The target was PAX-interacting protein 1 from the nematode *Steinernema glaseri*, possibly a single domain of it. The binder was an antibody Fv, a heavy-chain and a light-chain variable domain. Everything said here about structure and binding was computed, not measured at the bench. Numbering runs sequentially along each chain, and the prefixes H: and L: mark the binder's heavy and light chains; residues without a prefix belong to the target.

Target sequence: MLLSCTCLLQIPICLQGSLSTEETRFVTDTVEQLGGIIVSDIEKATCFVAKEVRISTKFLCAIGKHIPIVSMDWVRESKAQGRLLKGTDYLLKDKEQEEKLNICIERVVNMEVPFLQKWVICCLPGVKPGPSDVAKLTRCCGGIFV

Starting Fv, the first parent sequence: VH: QVQLQQSGADLVRPGASVKLSCTASGFTINNFFMHWVKQRPEQGLEWIGRIKAGNGDIKYAPKFQDKATLTADTSSNTAYLQLSSLTSEDTAVYYCGRGYVINSWGQGTTLTVSS VL: DIVMTQSQKLMSTSVGDRVSITCKASQIIRYVVAWYQQKPGQSPKPLIYLANERHTGVPDRFTGSGSGTDFTLTINNVQSDDLADYFCLQLKSLPLTFGAGTKLELK

Predicted structure:
Amino acid sequence: MLLSCTCLLQIPICLQGSLSTEETRFVTDTVEQLGGIIVSDIEKATCFVAKEVRISTKFLCAIGKHIPIVSMDWVRESKAQGRLLKGTDYLLKDKEQEEKLNICIERVVNMEVPFLQKWVICCLPGVKPGPSDVAKLTRCCGGIFV
Amino acid sequence: QVQLQQSGADLVRPGASVKLSCTASGFTINNFFMHWVKQRPEQGLEWIGRIKAGNGDIKYAPKFQDKATLTADTSSNTAYLQLSSLTSEDTAVYYCGRGYVINSWGQGTTLTVSS
Amino acid sequence: DIVMTQSQKLMSTSVGDRVSITCKASQIIRYVVAWYQQKPGQSPKPLIYLANERHTGVPDRFTGSGSGTDFTLTINNVQSDDLADYFCLQLKSLPLTFGAGTKLELK
Repeated sequence: MLLSCTCLLQIPICLQGSLSTEETRFVTDTVEQLGGIIVSDIEKATCFVAKEVRISTKFLCAIGKHIPIVSMDWVRESKAQGRLLKGTDYLLKDKEQEEKLNICIERVVNMEVPFLQKWVICCLPGVKPGPSDVAKLTRCCGGIFV
Repeated sequence: QVQLQQSGADLVRPGASVKLSCTASGFTINNFFMHWVKQRPEQGLEWIGRIKAGNGDIKYAPKFQDKATLTADTSSNTAYLQLSSLTSEDTAVYYCGRGYVINSWGQGTTLTVSS
Repeated sequence: DIVMTQSQKLMSTSVGDRVSITCKASQIIRYVVAWYQQKPGQSPKPLIYLANERHTGVPDRFTGSGSGTDFTLTINNVQSDDLADYFCLQLKSLPLTFGAGTKLELK
């Protein structure tokens, strides 16, 4: 009975940085009321709430982690039903941006193999985005940063 | 406003049982783990166990497996800790706590076991 | 069981100082640690969750850091209101286990 158990199930949820103050408050209040937990670090998250497809370190980390990127409808409907709903039923849809960026949020969520599995990445001085962002992206994609 | 209101202090005799309560307001206990924690001055804080009323998930620390029983009543939004076969070692302050990271705590209930 | 060790039982400080309170896990727990403040006669108050996330209403002079086994709660610009007991909690594995606490007092 002395099992190592990490199953204290609250859903760690990270929010898109471009959400307005009102949108951030609404999501935070709803998630916390319904038993989820807000994290500022995408590496800790199992779900990413966004209103738009926009390239950012958080967005790319969410892609690399193969976690659901959900729309604001997930939050609204979860509130209406009084529980956190299945995120994969509310994936952010932005056909124009997904085609432009050659990504498919639905397909990425269903992938099992990390993009950078077996890669070791280092970052030279002066590279953009900076080393901290590159390290985070590398780890989120299953690689090793040195 | 999230609040956890615990039952009042209790004085009981050895060998008896007691049931402590923790009533939630500002949220429903169905969506959260509700934890119980024992505090004694020289022993510090000890986790007793947790319950999630919505799915019946109950876990105990091995030390408390035969001492404590956790229950919950969703209609009254109340979690309970029952302690059996009381001894002087059960004299302590007992806290309830809410959530995966225990981010809200009740005010504590002082239990005194004395003859 | 995972043992959480707070090696300093008592720390003396002055208002305005920076204080670092440490907590060491007996096994790797990544970032699954929380920090609490407790004053005499009061229930614990949450400060930090998941190693470095500040609980709502906690001043930004409280910071958490660490990963793996070694964790630190840092209090910048100590105020008299910060004089309390501080303890960590690991949330990685059952049973959940607390550190024994570090008392912060005025020098």

The site combined a nonpolar strand patch (Pro12, Ile37, Val39), a helix carrying Leu9, a second helix ending in Glu43 and Lys44, and polar loops around Gly35, Ser40 and Gly82. In the starting model, H:Phe32 packed on Gln33 and Gly35, while H:Tyr100 covered Leu8, Gln10 and Ile37. On the light chain, L:Tyr49 packed on Ile37, and L:Tyr31, L:Leu50, L:Asn52 and L:Glu53 gathered around Lys44.

## Mutant 1: L:L50W and L:L96K

With L:L50W and L:L96K, binding was predicted to come out far weaker than for the parent sequence, which was kept. In CDR-L2, L:Leu50 had packed on Lys44 and hydrogen-bonded to it through its own backbone. L:Leu96, in CDR-L3, had no steady contact. The mutant's pose was too uncertain to read new contacts. Tryptophan's bulk may have been poorly tolerated at position 50, but the mutations were not separated.

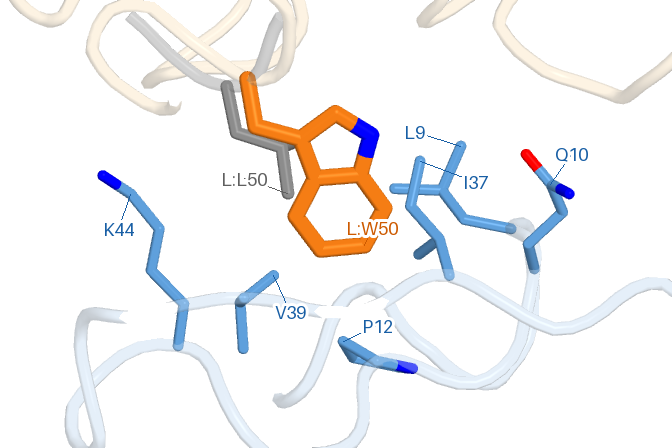
L:L50W near target residues Leu9, Gln10, Pro12, Ile37, Val39 and Lys44, with the old side chain in gray, the new one in orange and the target in blue. In every panel, a dashed line is a polar contact in that particular model; only those that persist from model to model count as bonds in the text.

## Mutant 2: H:N31I, H:R50L and L:E53G

Consider H:N31I, H:R50L and L:E53G. Relative to the parent sequence, the predicted affinity was greatly lowered, and the parent stayed. L:Glu53 in CDR-L2 had packed on Val39 and Ser40, hydrogen-bonded to Ser40 and formed a salt bridge with Lys44. H:Asn31 in CDR-H1 had packed on Leu34, and H:Arg50 in CDR-H2 had only grazed Cys7 and Leu8. No dependable new pose emerged. Glycine has no side chain to replace glutamate's contacts, a likely part of the loss.

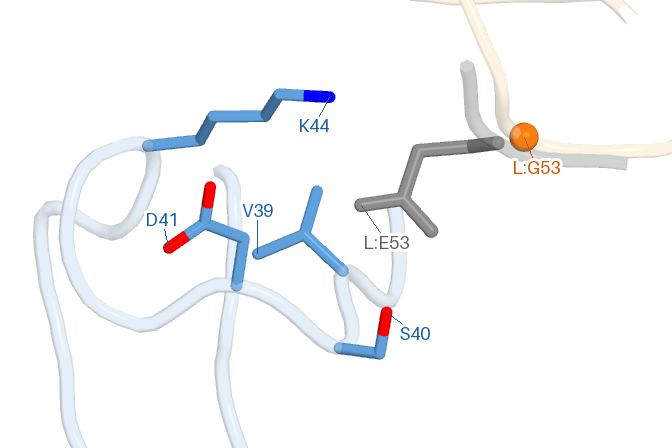
L:E53G near target residues Val39, Ser40, Asp41 and Lys44.

## Mutant 3: L:N52D and L:L94Y

Against the parent sequence, the L:N52D and L:L94Y variant won on predicted affinity, and it became the new parent. In CDR-L2, L:Asn52 had hydrogen-bonded to Lys44; L:Asp52 made a salt bridge with it instead. An acid facing a lysine adds charge attraction, which probably helped. In CDR-L3, L:Leu94 had touched Leu8 lightly, and L:Tyr94 made no steady contact, so its share of the gain was unclear.

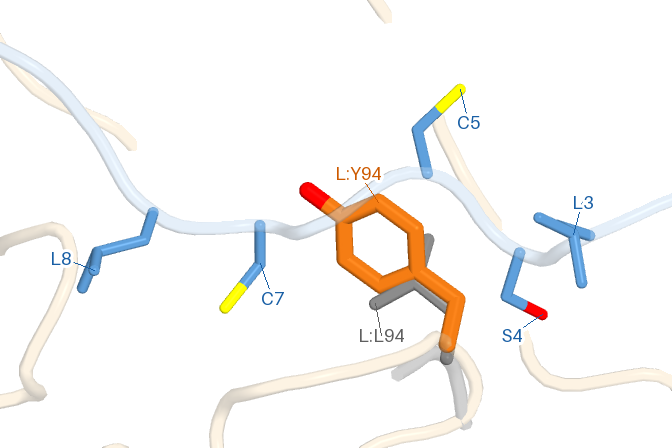
L:L94Y near target residues Leu3, Ser4, Cys5, Cys7 and Leu8.

## Mutant 4: L:D52E, L:S93R and L:L96Y

With L:D52E, L:S93R and L:L96Y, binding was predicted to come out far weaker than for the parent sequence, which was retained. L:Glu52 kept the salt bridge with Lys44 but also sat close to Asp41, and two negative charges repel. That may have contributed. Positions 93 and 96 in CDR-L3 lacked steady contacts before and after. The pose also shifted, losing H:Tyr100's packing on Leu9 and L:Glu53's salt bridge with Lys44.

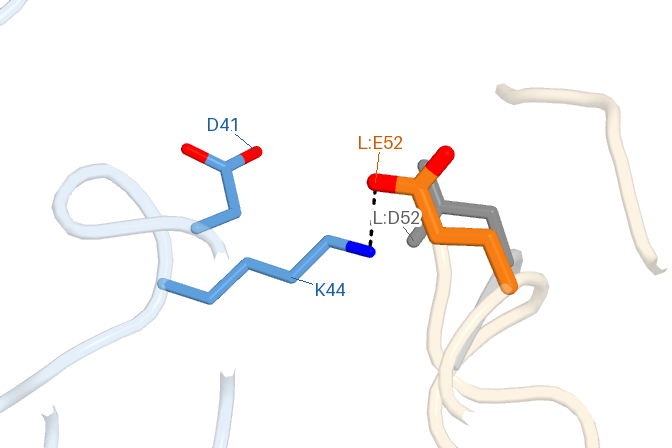
L:D52E near target residues Asp41 and Lys44.

## Mutant 5: H:F33Q, L:Y31P and L:E53S

Consider H:F33Q, L:Y31P and L:E53S. Relative to the parent sequence, the predicted affinity was greatly lowered, so the parent remained. L:Glu53 had bonded to Ser40 and the backbone of Asp41 and paired with Lys44. L:Tyr31 in CDR-L1 had packed on Lys44, while H:Phe33 in CDR-H1 had no steady contact. The new pose could not be trusted in detail. Serine is polar but uncharged, so it could not have restored the salt bridge; how much each mutation cost was unresolved.

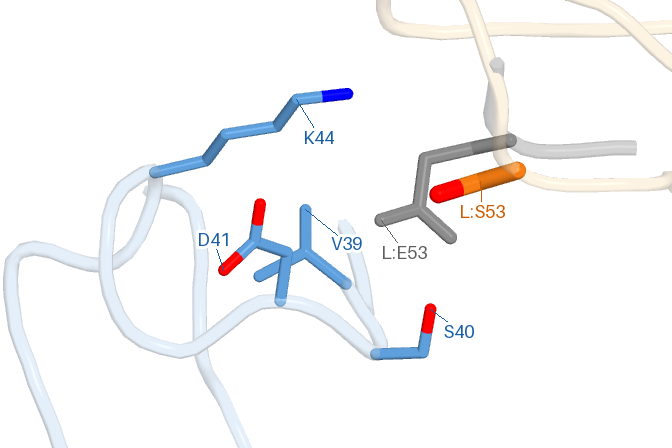
L:E53S near target residues Val39, Ser40, Asp41 and Lys44.

## Mutant 6: H:Y100L, L:Y31F and L:Y49F

Against the parent sequence, the H:Y100L, L:Y31F and L:Y49F variant tied on predicted affinity; the parent was kept. In CDR-H3, H:Tyr100 had packed on Leu8, Leu9 and Ile37, whereas H:Leu100 packed on Ile11. L:Phe31 still covered Lys44. At framework position 49, phenylalanine kept the packing on Ile37 but lost tyrosine's side-chain hydrogen bond to the backbone of Ile38. These contacts alone do not explain the tie.

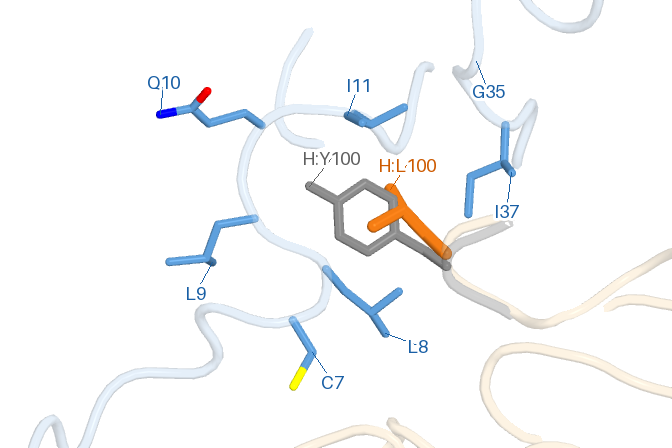
H:Y100L near target residues Cys7, Leu8, Leu9, Gln10, Ile11, Gly35 and Ile37.

## Mutant 7: H:D57E, L:Y31F and L:L50M

With H:D57E, L:Y31F and L:L50M, binding was predicted to come out stronger than for the parent sequence, and this mutant became the new parent. L:Leu50 had packed only on Lys44; L:Met50 packed on Pro12, Ile37, Val39 and Lys44, and kept the backbone hydrogen bond to Lys44. Methionine's flexible, nonpolar side chain probably suited this patch. L:Phe31 retained tyrosine's packing on Lys44, and H:57 in CDR-H2 made no steady contact either way. Packing of H:Tyr100 on Leu9 was lost. The three contributions were not isolated.

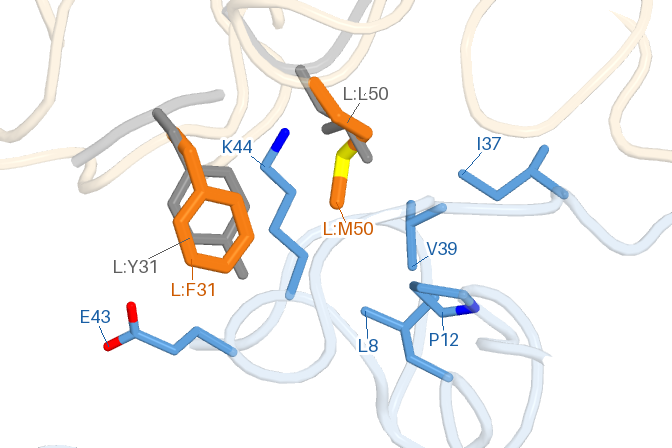
L:L50M and L:Y31F near target residues Leu8, Pro12, Ile37, Val39, Glu43 and Lys44.

## Mutant 8: H:N31Y and L:E53Y

Consider H:N31Y and L:E53Y. Relative to the parent sequence, the predicted affinity was greatly lowered, and the parent stayed in place. H:Asn31 had packed on Leu34, and its side chain had hydrogen-bonded to the backbone of Gly82. L:Glu53 had held Ser40 and Lys44. The model gave no reliable replacement contacts. Tyrosine carries no negative charge to pair with Lys44, one plausible cost at L:53.

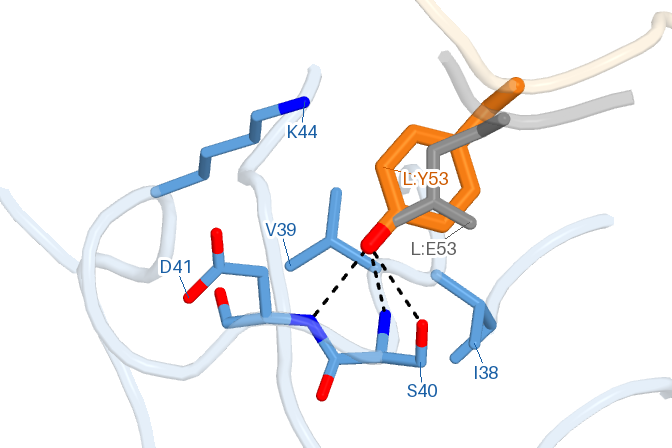
L:E53Y near target residues Ile38, Val39, Ser40, Asp41 and Lys44.

## Mutant 9: H:N31H and H:R50L

Against the parent sequence, the H:N31H and H:R50L variant lost on predicted affinity, so the parent was retained. H:His31 packed on Arg83, but the packing on Leu34 and the hydrogen bond to Gly82 were gone. Losing that polar contact may have mattered. H:50 had no steady contact with either residue, so its effect could not be read from the interface.

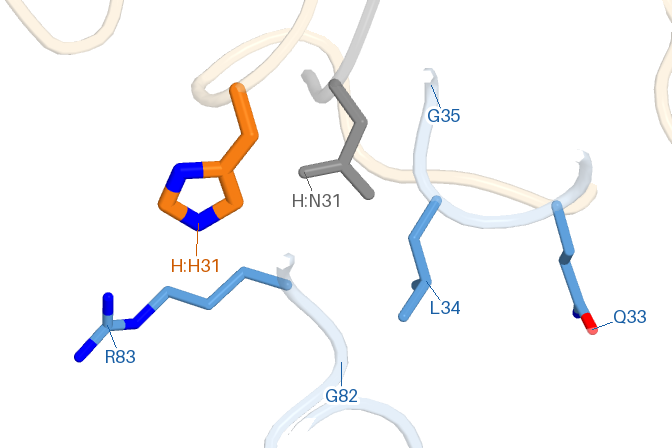
H:N31H near target residues Gln33, Leu34, Gly35, Gly82 and Arg83.

## Mutant 10: L:F31Q and L:M50Q

With L:F31Q and L:M50Q, binding was predicted to come out far weaker than for the parent sequence, which was kept. L:Phe31 had packed on Lys44, and L:Met50 on Pro12, Ile37, Val39 and Lys44. The new contacts could not be placed with confidence. Glutamine is polar, so it was probably a poor substitute beside the nonpolar strands, though the two mutations were tested only together.

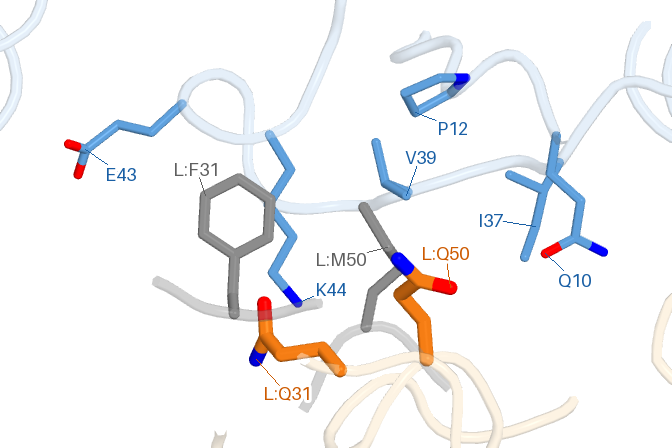
L:M50Q and L:F31Q near target residues Gln10, Pro12, Ile37, Val39, Glu43 and Lys44.

## Mutant 11: H:K52Y and L:Y94T

Consider H:K52Y and L:Y94T. Relative to the parent sequence, the predicted affinity was raised, and this mutant became the new parent. In CDR-H2, H:Lys52 had made no steady contact; H:Tyr52 packed on Leu9. Replacing a charged side chain with an aromatic one probably favored this nonpolar neighbor. The pose shifted, and H:Phe33 also gained packing on Leu9. In exchange, H:Val101 lost Ile37, and L:Met50 lost Ile37 and Val39. L:94 had no steady contact before or after.

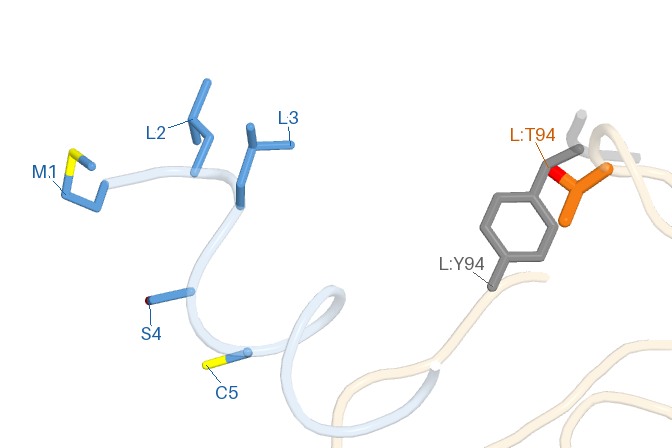
L:Y94T near target residues Met1, Leu2, Leu3, Ser4 and Cys5.

## Mutant 12: L:Y49K and L:D52S

Against the parent sequence, the L:Y49K and L:D52S variant lost on predicted affinity, and the parent remained. L:Lys49 kept both the packing on Ile37 and the side-chain hydrogen bond to the backbone of Ile38. L:Ser52 replaced the salt bridge to Lys44 with a hydrogen bond. Loss of the charge pair is a reasonable partial explanation, but a harmful effect of L:Lys49 cannot be excluded.

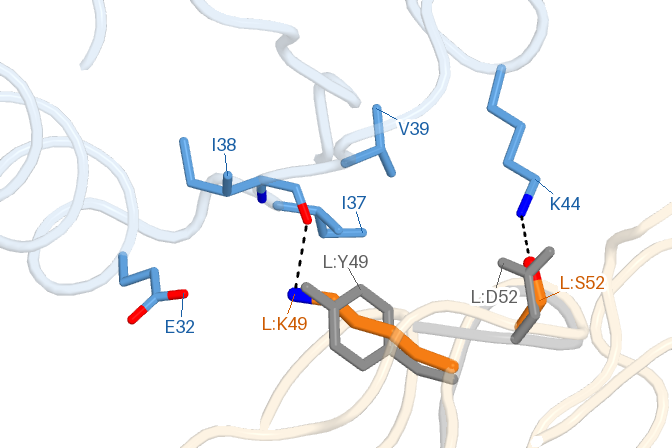
L:Y49K and L:D52S near target residues Glu32, Ile37, Ile38, Val39 and Lys44.

## Mutant 13: H:F32V and H:Y52F

With H:F32V and H:Y52F, binding was predicted to come out weaker than for the parent sequence, which stayed. H:Phe32 in CDR-H1 had packed on Gln33, Leu34 and Gly35; H:Val32 made only slight contact there. Valine's smaller surface probably weakened this region. H:Phe52 still packed on Leu9. H:Arg98 gained hydrogen bonds to the backbones of Glu32 and Gln33, but H:Asn31 lost Leu34 and H:Phe33 lost Leu9.

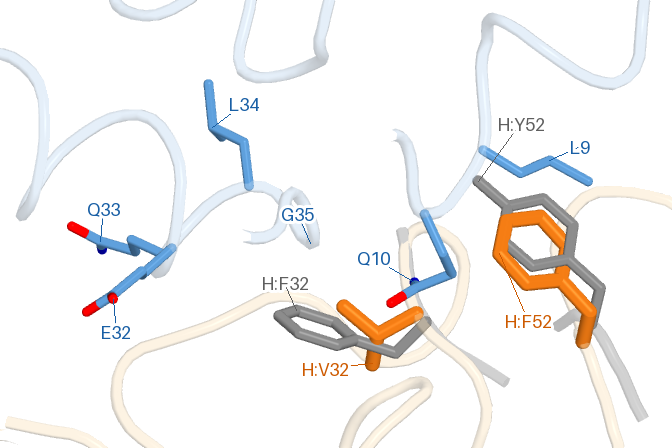
H:F32V and H:Y52F near target residues Leu9, Gln10, Glu32, Gln33, Leu34 and Gly35.

## Mutant 14: H:F33Y, H:Y100F and L:Y49V

Consider H:F33Y, H:Y100F and L:Y49V. Relative to the parent sequence, the predicted affinity was greatly lowered, and the parent was retained. H:Phe33 had packed on Leu9 and Gln10, but H:Tyr33 only skimmed Cys5. H:Tyr100 had packed on Gln10 and Ile37; H:Phe100 met Leu9 weakly. L:Val49 lost contact with Ile37 and Ile38, probably in part because it is smaller and cannot hydrogen-bond through its side chain. H:Val101 gained packing on Ile37.

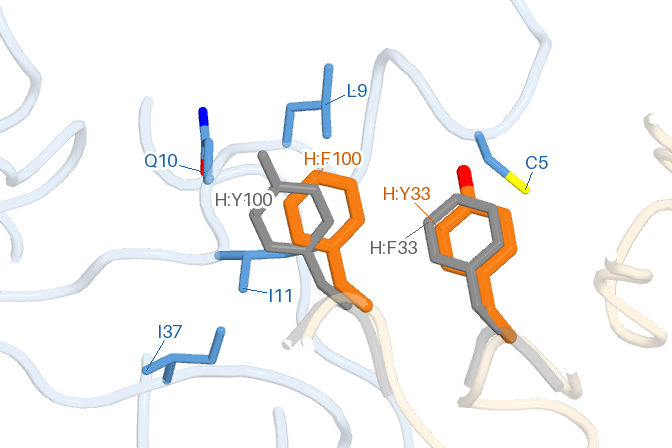
H:Y100F and H:F33Y near target residues Cys5, Leu9, Gln10, Ile11 and Ile37.

## Mutant 15: H:Y52F and H:Y100W

Against the parent sequence, the H:Y52F and H:Y100W variant tied on predicted affinity, so the parent was kept. H:Trp100 held Gln10 and Ile37 and added Pro12, while H:Phe52 lost Leu9. H:Val101 regained Ile37, and L:Met50 regained Ile37 and Val39. Against these gains, H:Phe33 lost Leu9 and L:Tyr49 lost Ile37. Gains and losses may have roughly offset each other.

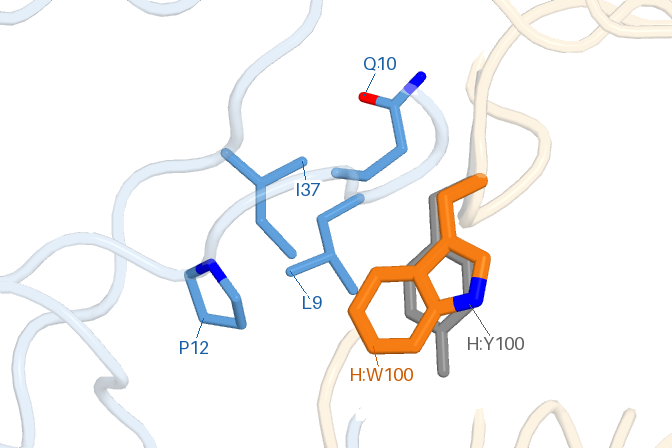
H:Y100W near target residues Leu9, Gln10, Pro12 and Ile37.

## The best sequence

The overall best was mutant 11, predicted to bind far more strongly than the starting Fv, with moderate confidence in its interface. It carried H:K52Y, H:D57E, L:Y31F, L:L50M, L:N52D and, at L:94, threonine in place of the original leucine.

Final sequence: VH: QVQLQQSGADLVRPGASVKLSCTASGFTINNFFMHWVKQRPEQGLEWIGRIYAGNGEIKYAPKFQDKATLTADTSSNTAYLQLSSLTSEDTAVYYCGRGYVINSWGQGTTLTVSS VL: DIVMTQSQKLMSTSVGDRVSITCKASQIIRFVVAWYQQKPGQSPKPLIYMADERHTGVPDRFTGSGSGTDFTLTINNVQSDDLADYFCLQLKSTPLTFGAGTKLELK

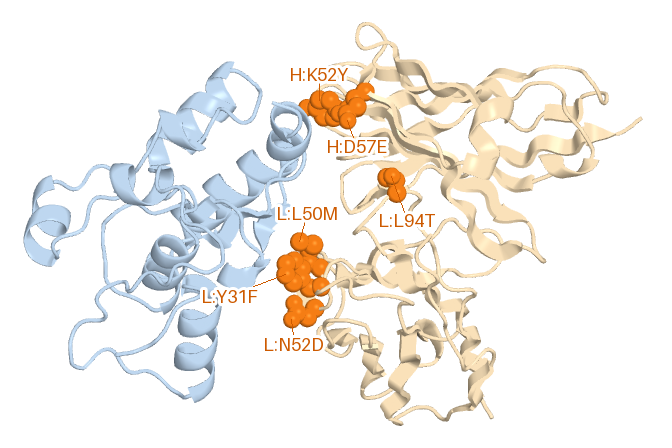
The whole final complex, with the target in pale blue, the binder in pale orange and the side chains that differ from the start as orange spheres.

## What this target wants from a binder

The predictions favored acids around Lys44. L:Glu53 also held Ser40, and glycine, serine and tyrosine there all appeared in much weaker mutants. At L:52, aspartate was favored; glutamate came close to Asp41, and serine gave up the salt bridge. Each was tested alongside other mutations, so these lessons remain provisional.

Next to the acids, L:50 favored flexible, nonpolar methionine over tryptophan or glutamine. L:31 accepted phenylalanine, while proline and glutamine came with large losses. At L:49, tyrosine was the safest choice: phenylalanine appeared in a tie, lysine in a weaker mutant and valine in a much weaker one.

On the heavy chain, the predictions favored keeping H:Asn31, H:Phe32 and H:Phe33; every replacement tried there came in a weaker mutant. An aromatic residue at H:52 could reach Leu9, with tyrosine present in the best design. H:100 was less clear: leucine and tryptophan appeared in ties, but phenylalanine in a large loss. Positions without steady contacts, such as H:57 and L:94, offered no clear contact-based rule.

Overall, the predictions favor a negative charge at Lys44, nonpolar side chains over the strands and Leu9, and asparagine near Gly82. They advise against removing the L:53 acid, placing polar glutamine at L:50, or shrinking H:Phe32.